The target is a DUF3558 domain-containing protein from Streptosporangiales. Its binding site is a face of β-strands bordered by loops and helical segments.

Target sequence: MRTPLLPVLLTAVLLATSACSSSPPPDNRPLGDVTAKPQECGLISRDAIARAIGLDDFLATGSRPGERFDRCIVRKLQSDEIGAELSITFDNPSSLSLDELEGTKQHDRGVDLPADLGPGFTAQFEGKDGLRTYAYAWTPDTRRRLSIWITPGAPGRDHRADAIEFVRQLRPILLAPSTK

Starting design, a 70-residue minibinder: MEYFYLEIETEKGNFRIKIPLIFRKKEKGKPIRAFFFPLHDNKNGVRLFLNILVYEEDGIIYFIYDAEVQ

Predicted structure:
């Protein structure tokens, strides 16, 4: 009328199942040149997009070759969902003041960009559709703003680092000091 | 340039979005424009994530959108 063996059997089953746990392998490959051809939206390397989002098939909609770049919105090919996997936007003028940018950073517990990348921050939080990672970078006068959004990003990658790398390479193109 | 105004009503407030639309040559089965708007209302602690796809069919412009309030 004593069943001490049932607890032991359950313990043995739990130990066996713990050996099967895994996470996605790390993906530490560099994005490469984020403006290398072939390009989407007249500027953004297709290979860099594919690496950042972990998809080889996608639809990019935005600026065209020869236009001033203002957006590249990347989403899953043939999906019922309309949400972007990757969004790169350039606002000139920015719709956000410095106070609004700093308030957004505080609200989202943002982390300043590396100092050599100028004013900006990254943030990361769990949204309804999974992890959201973004970077905002702006000119000192706050008139021009670059925005990178990754949702959720390729498994095993550091999405904050990817957003920073897009900023690092696009800043000299989109946020260069004005000569006018 | 043509603009549409989209008003999004939420349980936490209303947002009005100015959407610039430029007609372009249609590519079958693909949107002619796409937008992502992350809107921040820091005073009320509200964020709106708005994705918009714009299509053209037989001279008619229509759009679909998804709005997430956080």
């Amino acid at each position: 009328m004593r069943t001490p063996l049932l607890p032991v059997l359950l313990t043995a089953v739990l130990l066996a199942t713990s050996a099967c746990s895994s996470s996605p392998p790390p993906d530490n490959r560099p994005l490469g040149d984020v403006t290398a051809k072939p390009q989407e939206c007249g500027l953004i390397s297709r290979d860099a997009i594919a690496r950042a989002i972990g998809l080889d098939d996608f639809l990019a909609t935005g600026s065209r070759p020869g236009e001033r770049f203002d957006r590249c919105i990347v989403r899953k090919l043939q999906s019922d969902e309309i949400g972007a996997e990757l969004s790169i936007t350039f606002d000139n003028p920015s719709s956000l003041s410095l106070d609004e940018l700093e308030g957004t950073k505080q609200h989202d517990r943002g982390v300043d960009l590396p100092a050599d990348l100028g004013p900006g921050f990254t943030a990361q939080f769990e949204g309804k559709d999974g992890l959201r990672t973004y970077a905002y970078a702006w000119t000192p006068d706050t008139r021009r703003r670059l925005s990178i959004w990754i949702t959720p990003g390729a498994p095993g990658r550091d999405h904050r680092a990817d957003a920073i790398e897009f900023v690092r390479q696009l800043r000299p193109i989109l946020l260069a000091p004005s000569t006018k | 340039m043509e603009y549409f105004y989209l008003e999004i009503e939420t349980e936490k407030g209303n947002f009005r979005i100015k959407i610039p639309l430029i007609f372009r040559k249609k590519e079958k089965g693909k949107p002619i424009r796409a937008f992502f708007f992350p809107l921040h209302d820091n005073k009320n602690g509200v964020r709106l994530f708005l994705n918009i796809l714009v299509y053209e069919e037989d001279g008619i412009i229509y759009f679909i959108y998804d709005a997430e309030v956080q």

The target's strands present hydrophobic side chains, including Ile73, Phe125 and Trp149, among polar ones such as Arg71, Ser87 and Arg132. Its loops contribute Arg64, Ile82 and Lys128, and its helical border includes Glu100, His107 and Asp108. All structures and binding effects described here come from computation, and none has been measured. Each trial is compared with the parent sequence, meaning the best design up to that point.

## Trial 1: positions 36 and 68

Together, p.Phe36Lys and p.Glu68Ala are predicted to impair binding severely. In the parent sequence, Phe36 on the binder's third strand rests against target Ser87 and Trp149. Glu68, on the fifth strand, forms a salt bridge with target Arg132 and a hydrogen bond to the backbone of target Lys128. The variant cannot be placed reliably on the target, so its contacts are unknown, and the loss cannot be assigned to either substitution. The starting design remains the parent sequence.

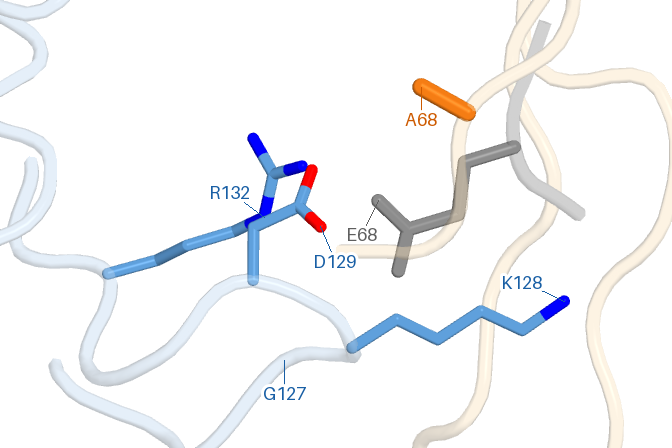
The p.Glu68Ala substitution near target Lys128, Asp129 and Arg132, with the variant overlaid on the earlier pose, the old side chain gray, the new one orange and target residues blue. Only one of the repeated predictions is pictured each time, with dashes for its possible hydrogen bonds; some don't hold up in repeat predictions, and the text doesn't count them.

## Trial 2: position 38

The substitution p.Pro38Val is predicted to improve binding. Both side chains lie against target Trp149 from the third strand. Valine favors β-structure and restores the backbone NH that proline lacks, so a better-formed strand may explain the gain. Nearby, binder His40 and Asn42 gain packing against target Tyr136 and Thr104, respectively, although binder Arg47 and Glu68 give up some contact. Val38 is carried forward.

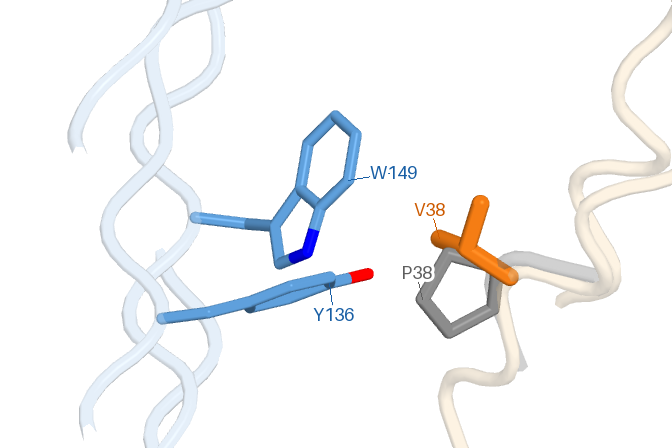
The p.Pro38Val substitution with target Tyr136 and Trp149.

## Trial 3: position 16

With p.Arg16Gln, predicted binding is essentially unchanged. Neither residue at this second-strand position makes lasting contact with the target, which probably explains why removing the charge matters so little. The parent sequence keeps Arg16.

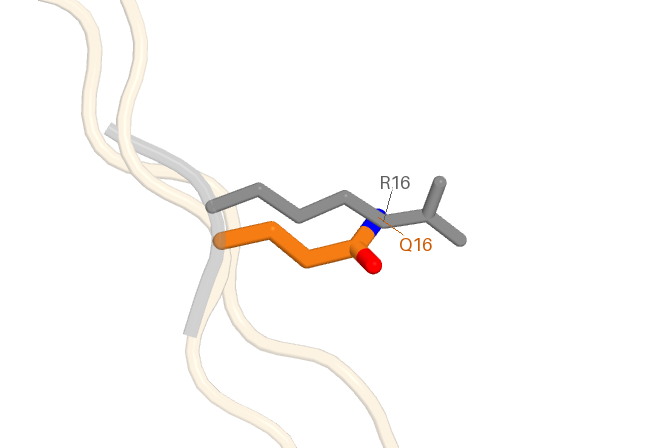
The p.Arg16Gln substitution, with no target residue near enough to draw.

## Trial 4: position 68

Predicted binding stays about the same with p.Glu68Ile. Glutamate lies against target Lys128 and pairs with Arg132, whereas isoleucine only grazes target Asp129 and Arg132. The salt bridge therefore seems to offer little net benefit, as often happens when water competes for charged groups. Glu68 stays.

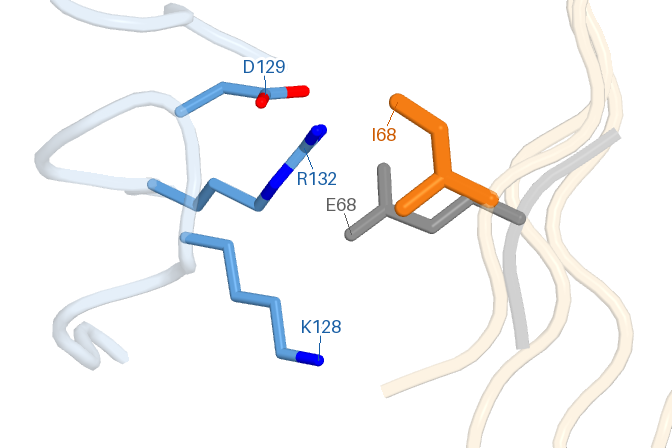
The p.Glu68Ile substitution beside target Lys128, Asp129 and Arg132.

## Trial 5: positions 33 and 70

The modelled interface improves with p.Arg33Asp and p.Gln70Phe. On the third strand, Arg33 holds a positive charge near target Arg71, and aspartate turns that likely repulsion into a salt bridge. The flanking binder residues Ile32 and Ala34 gain backbone hydrogen bonds to target Arg64 and Arg71, respectively.

At the binder's C-terminus, phenylalanine gives up glutamine's hydrogen bond to the backbone of target Glu126. It keeps contact with target Phe125 and Gly127 and also reaches Arg132. Both changes are chemically plausible, but their contributions cannot be separated here. Both enter the parent sequence.

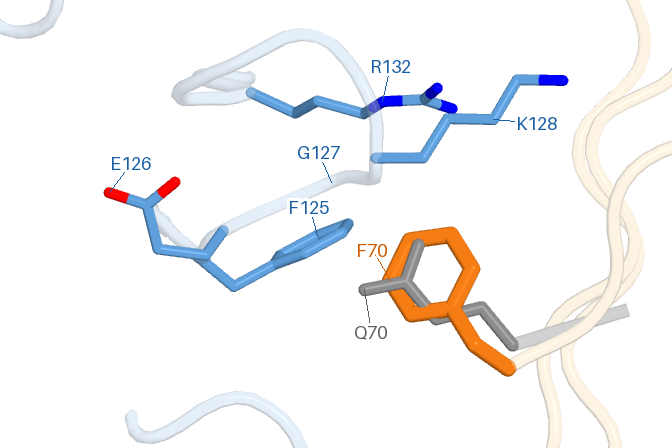
The p.Gln70Phe substitution with target Phe125, Glu126, Gly127 and Arg132.

## Trial 6: positions 33 and 36

Combining p.Asp33Tyr with p.Phe36Val is predicted to diminish binding greatly. The uncharged tyrosine loses the salt bridge to target Arg71 and merely brushes Thr61, and the backbone hydrogen bonds from binder Ile32 and Ala34 disappear. The smaller Val36 still meets target Ser87 but exchanges Trp149 for Ile73. Disruption around binder position 33 is a reasonable explanation, though valine may contribute. Neither substitution is kept.

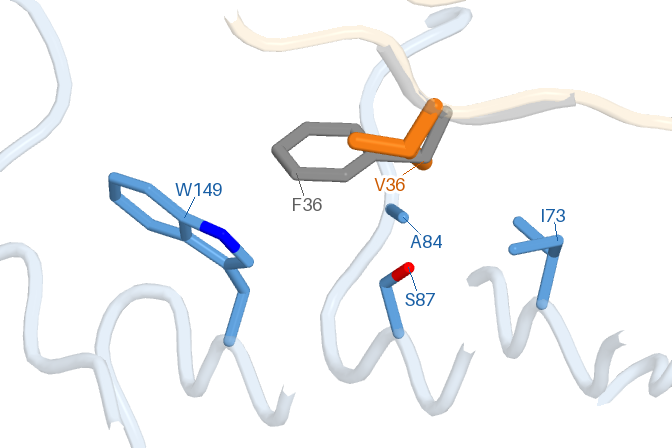
The p.Phe36Val substitution among target Ile73, Ala84, Ser87 and Trp149.

## Trial 7: position 24

The p.Arg24Pro variant is predicted to bind worse. From a binder loop, Arg24 donates a hydrogen bond to the backbone of target Gly62, pairs with Glu67 and lies along Arg64. Proline retains only the Arg64 contact. Arginine's polar interactions apparently outweigh the cost of sitting near the positive charges of target Arg64 and Arg71. The parent sequence retains Arg24.

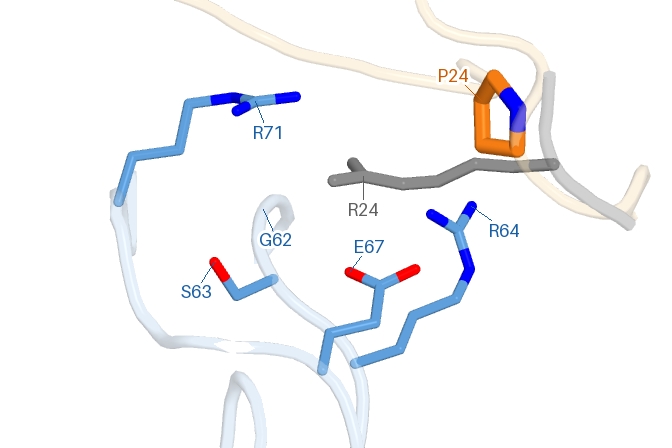
The p.Arg24Pro substitution with target Gly62, Arg64, Glu67 and Arg71.

## Trial 8: positions 24 and 53

With p.Arg24Asn and p.Leu53Ile, predicted binding is reduced. Asparagine preserves the hydrogen bond to target Gly62 and the contact with Arg64, but it has no charge to pair with Glu67. Binder Ile32 also loses its backbone hydrogen bond, while binder Gly45 gains one to target His107. On the fourth strand, Ile53 meets target Arg75 and Ile82 just as leucine does. This points toward position 24 without isolating it, and the pair is discarded.

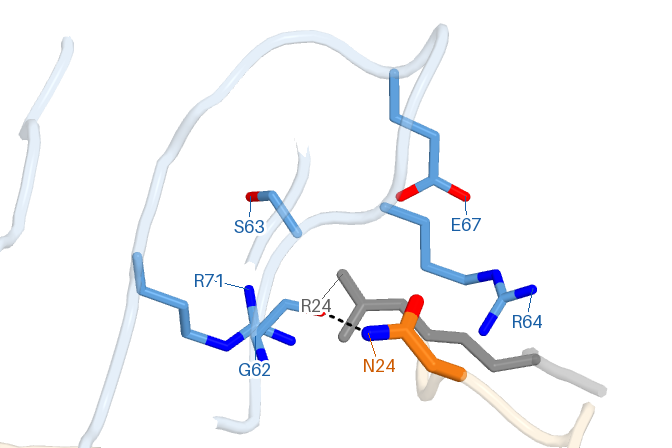
The p.Arg24Asn substitution near target Gly62, Arg64, Glu67 and Arg71.

## Trial 9: position 33

The substitution p.Asp33Glu is predicted to impair binding. The salt bridge to target Arg71 survives, but the backbone hydrogen bond between binder Ile32 and target Arg64 does not. Glutamate's extra methylene may require the strand to shift for the charges to meet, suggesting that length matters here as well as charge. Asp33 stays.

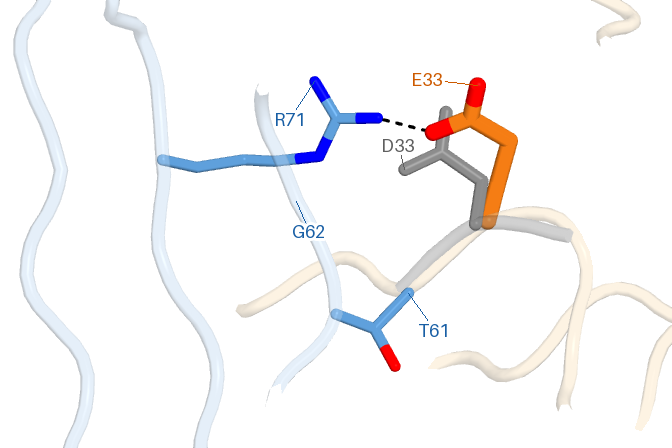
The p.Asp33Glu substitution with target Thr61, Gly62 and Arg71.

## Trial 10: positions 33 and 51

With p.Asp33Arg and p.Asn51Asp, the modelled interface deteriorates sharply. Arginine again faces target Arg71 with a like charge, and binder Ile32 and Ala34 lose their backbone hydrogen bonds, although binder Lys25 gains one to target Arg64. On the fourth strand, Asp51 keeps asparagine's contacts with target Ile82, Gly83 and the Ala84 backbone. The charge reversal is the more visible problem, but partly burying an acid at position 51 could also be costly. The parent sequence stands.

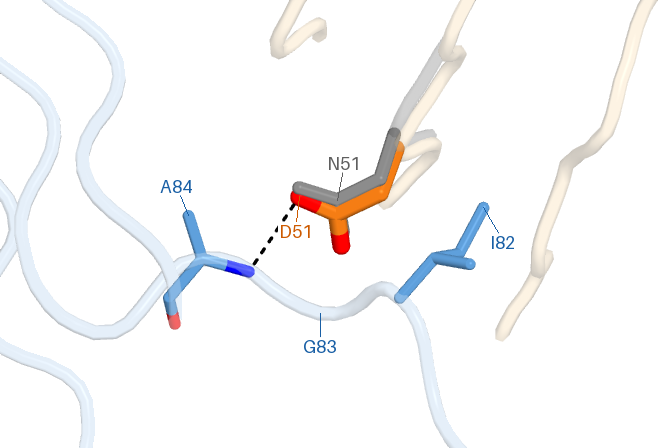
The p.Asn51Asp substitution beside target Ile82, Gly83 and Ala84.

## Trial 11: positions 24 and 65

A variant carrying p.Arg24Gln and p.Tyr65Gly is predicted to bind much worse. Gln24 holds none of arginine's target contacts, and binder Ile32 loses its hydrogen bond to target Arg64. Position 65, on the fifth strand, only skims target Ile82 before and after, but replacing tyrosine with flexible glycine could destabilize the binder's sheet. Either substitution may contribute, and neither is adopted.

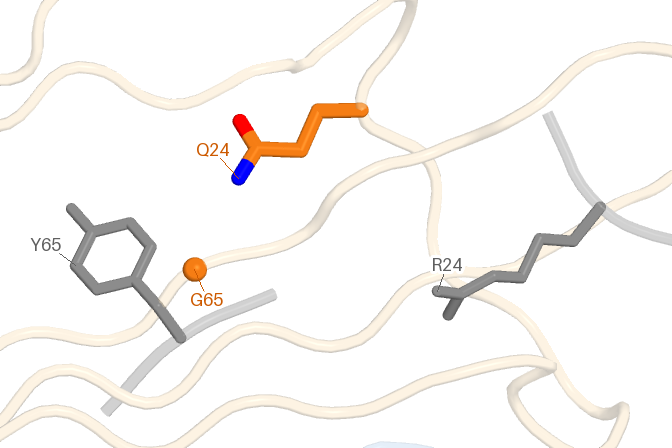
The p.Arg24Gln and p.Tyr65Gly substitutions, with the old binder overlaid on the new pose and no target residue near enough to draw.

## Trial 12: position 36

The substitution p.Phe36Gln is predicted to boost binding. Glutamine gives up the ring's contact with target Trp149 but stays against Ser87 and adds a hydrogen bond to it, suggesting that an amide suits this polar spot.

Contacts also shift farther along the binder. His40 leaves target Tyr136 for Leu96, Asn42 moves its hydrogen bond from the backbone of target Glu100 to the side chain, and Arg47 gains one to target His107. These shifts may share in the gain. Gln36 joins the parent sequence.

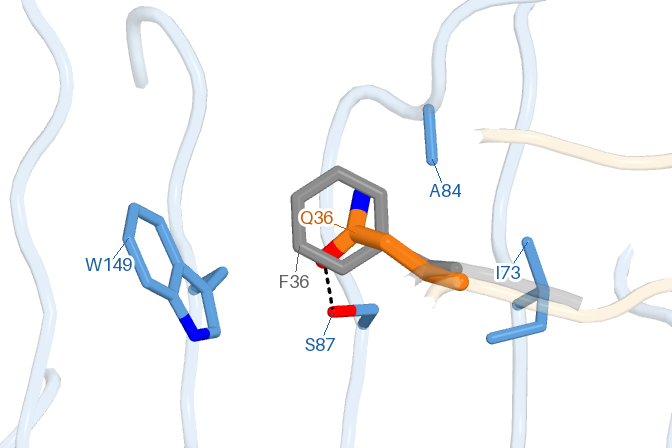
The p.Phe36Gln substitution among target Ile73, Ala84, Ser87 and Trp149.

## Trial 13: position 60

With p.Ile60Lys, predicted binding is reduced. Neither side chain at this fifth-strand position engages the target consistently, so direct contacts do not explain the result. Binder His40 and Asn42 return to their earlier contacts, and Arg47 loses its hydrogen bond to target His107, possibly through an effect on the binder's own structure. Ile60 is retained.

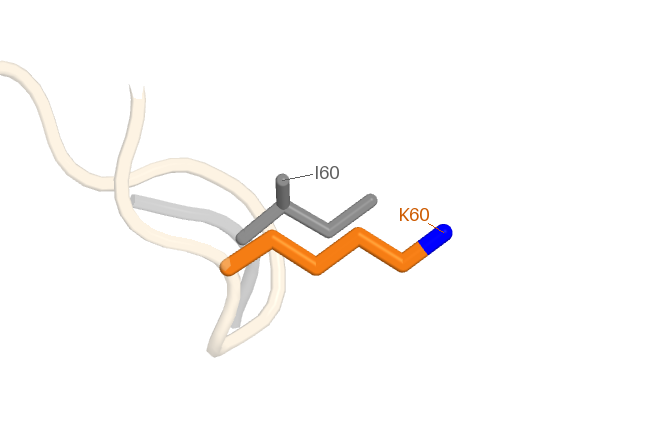
The p.Ile60Lys substitution, with no target residue within drawing range.

## Trial 14: positions 22 and 24

Introducing p.Ile22Pro and p.Arg24Pro is predicted to diminish binding severely. Position 22 loses its faint contact with target Arg71. Pro24 only brushes target Gly62, Arg64 and Arg71, with neither arginine's hydrogen bond nor its salt bridge, and binder Ile32 loses its backbone hydrogen bond. Prolines this close together may also distort the binder loop. Both are discarded.

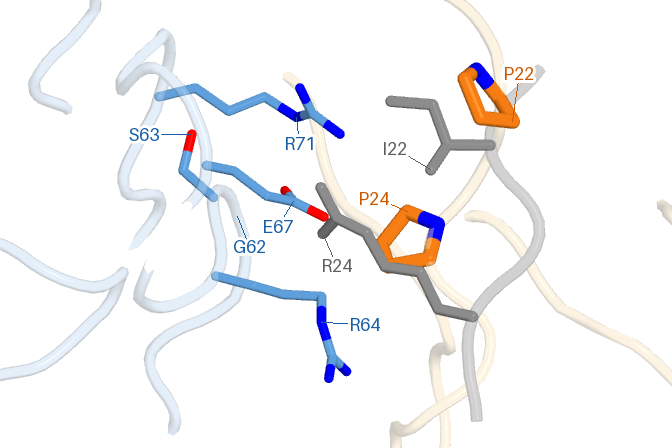
The p.Ile22Pro and p.Arg24Pro substitutions with target Gly62, Arg64, Glu67 and Arg71.

## Trial 15: position 24

Made alone in the parent sequence that now carries Gln36, p.Arg24Pro is predicted to impair binding greatly. Arginine's contacts with target Gly62, Arg64 and Glu67 all vanish, as does the hydrogen bond from binder Ile32 to target Arg64. A large loss therefore does not require Pro22. The penalty exceeds that in trial 7, perhaps because the contacts with target Arg64 survive there. Arg24 stays.

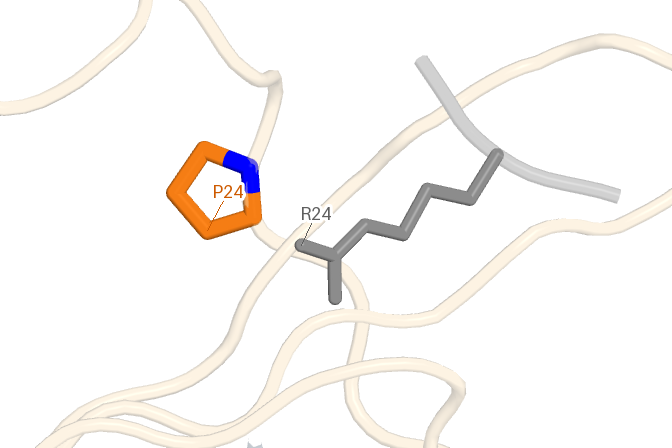
The p.Arg24Pro substitution, with the old binder superposed on the new pose and no target residue close enough to show.

## The best design and what the target favors

The best design comes from trial 12 and carries p.Arg33Asp, p.Phe36Gln, p.Pro38Val and p.Gln70Phe. It is predicted to bind far better than the starting design, and its interface is modelled with confidence.

Final sequence: MEYFYLEIETEKGNFRIKIPLIFRKKEKGKPIDAFQFVLHDNKNGVRLFLNILVYEEDGIIYFIYDAEVF

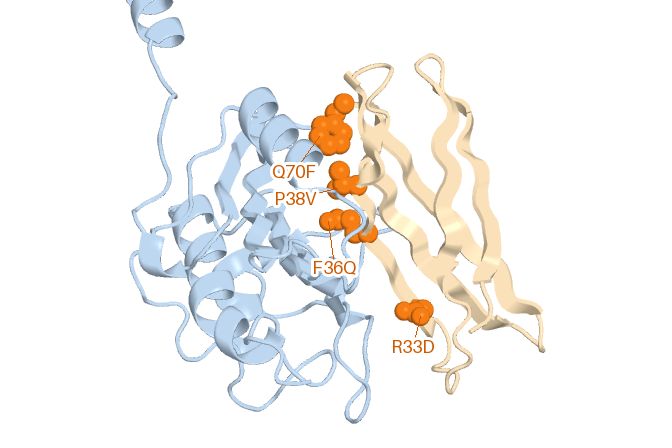
The whole final complex, with the target pale blue, the binder pale orange and the side chains that differ from the start as orange spheres.

The predictions favor a binder whose third strand matches the target's changing chemistry: a short acid at position 33 for target Arg71, an amide at 36 for target Ser87, and a strand-forming hydrophobic residue at 38 for target Trp149. Backbone hydrogen bonds from binder Ile32 and Ala34 accompany this arrangement. In the preceding loop, arginine is favored at 24, where it reaches both target Gly62 and Glu67.

Phenylalanine at 70 fits against target Phe125, though its separate value is unknown, and position 68 accepts glutamate or isoleucine. Binder Arg47 pairs with target Asp108, binder Phe49 covers target Arg132 and Trp149, and binder Asn51 and Leu53 meet target Ile82, but no trial isolates their contributions.

The predictions argue against lengthening the acid at 33, placing proline at 24 or putting lysine at 60. With less certainty, because these substitutions come paired with others, they also disfavor arginine or tyrosine at 33, neutral amides at 24, lysine or valine at 36, and glycine at 65.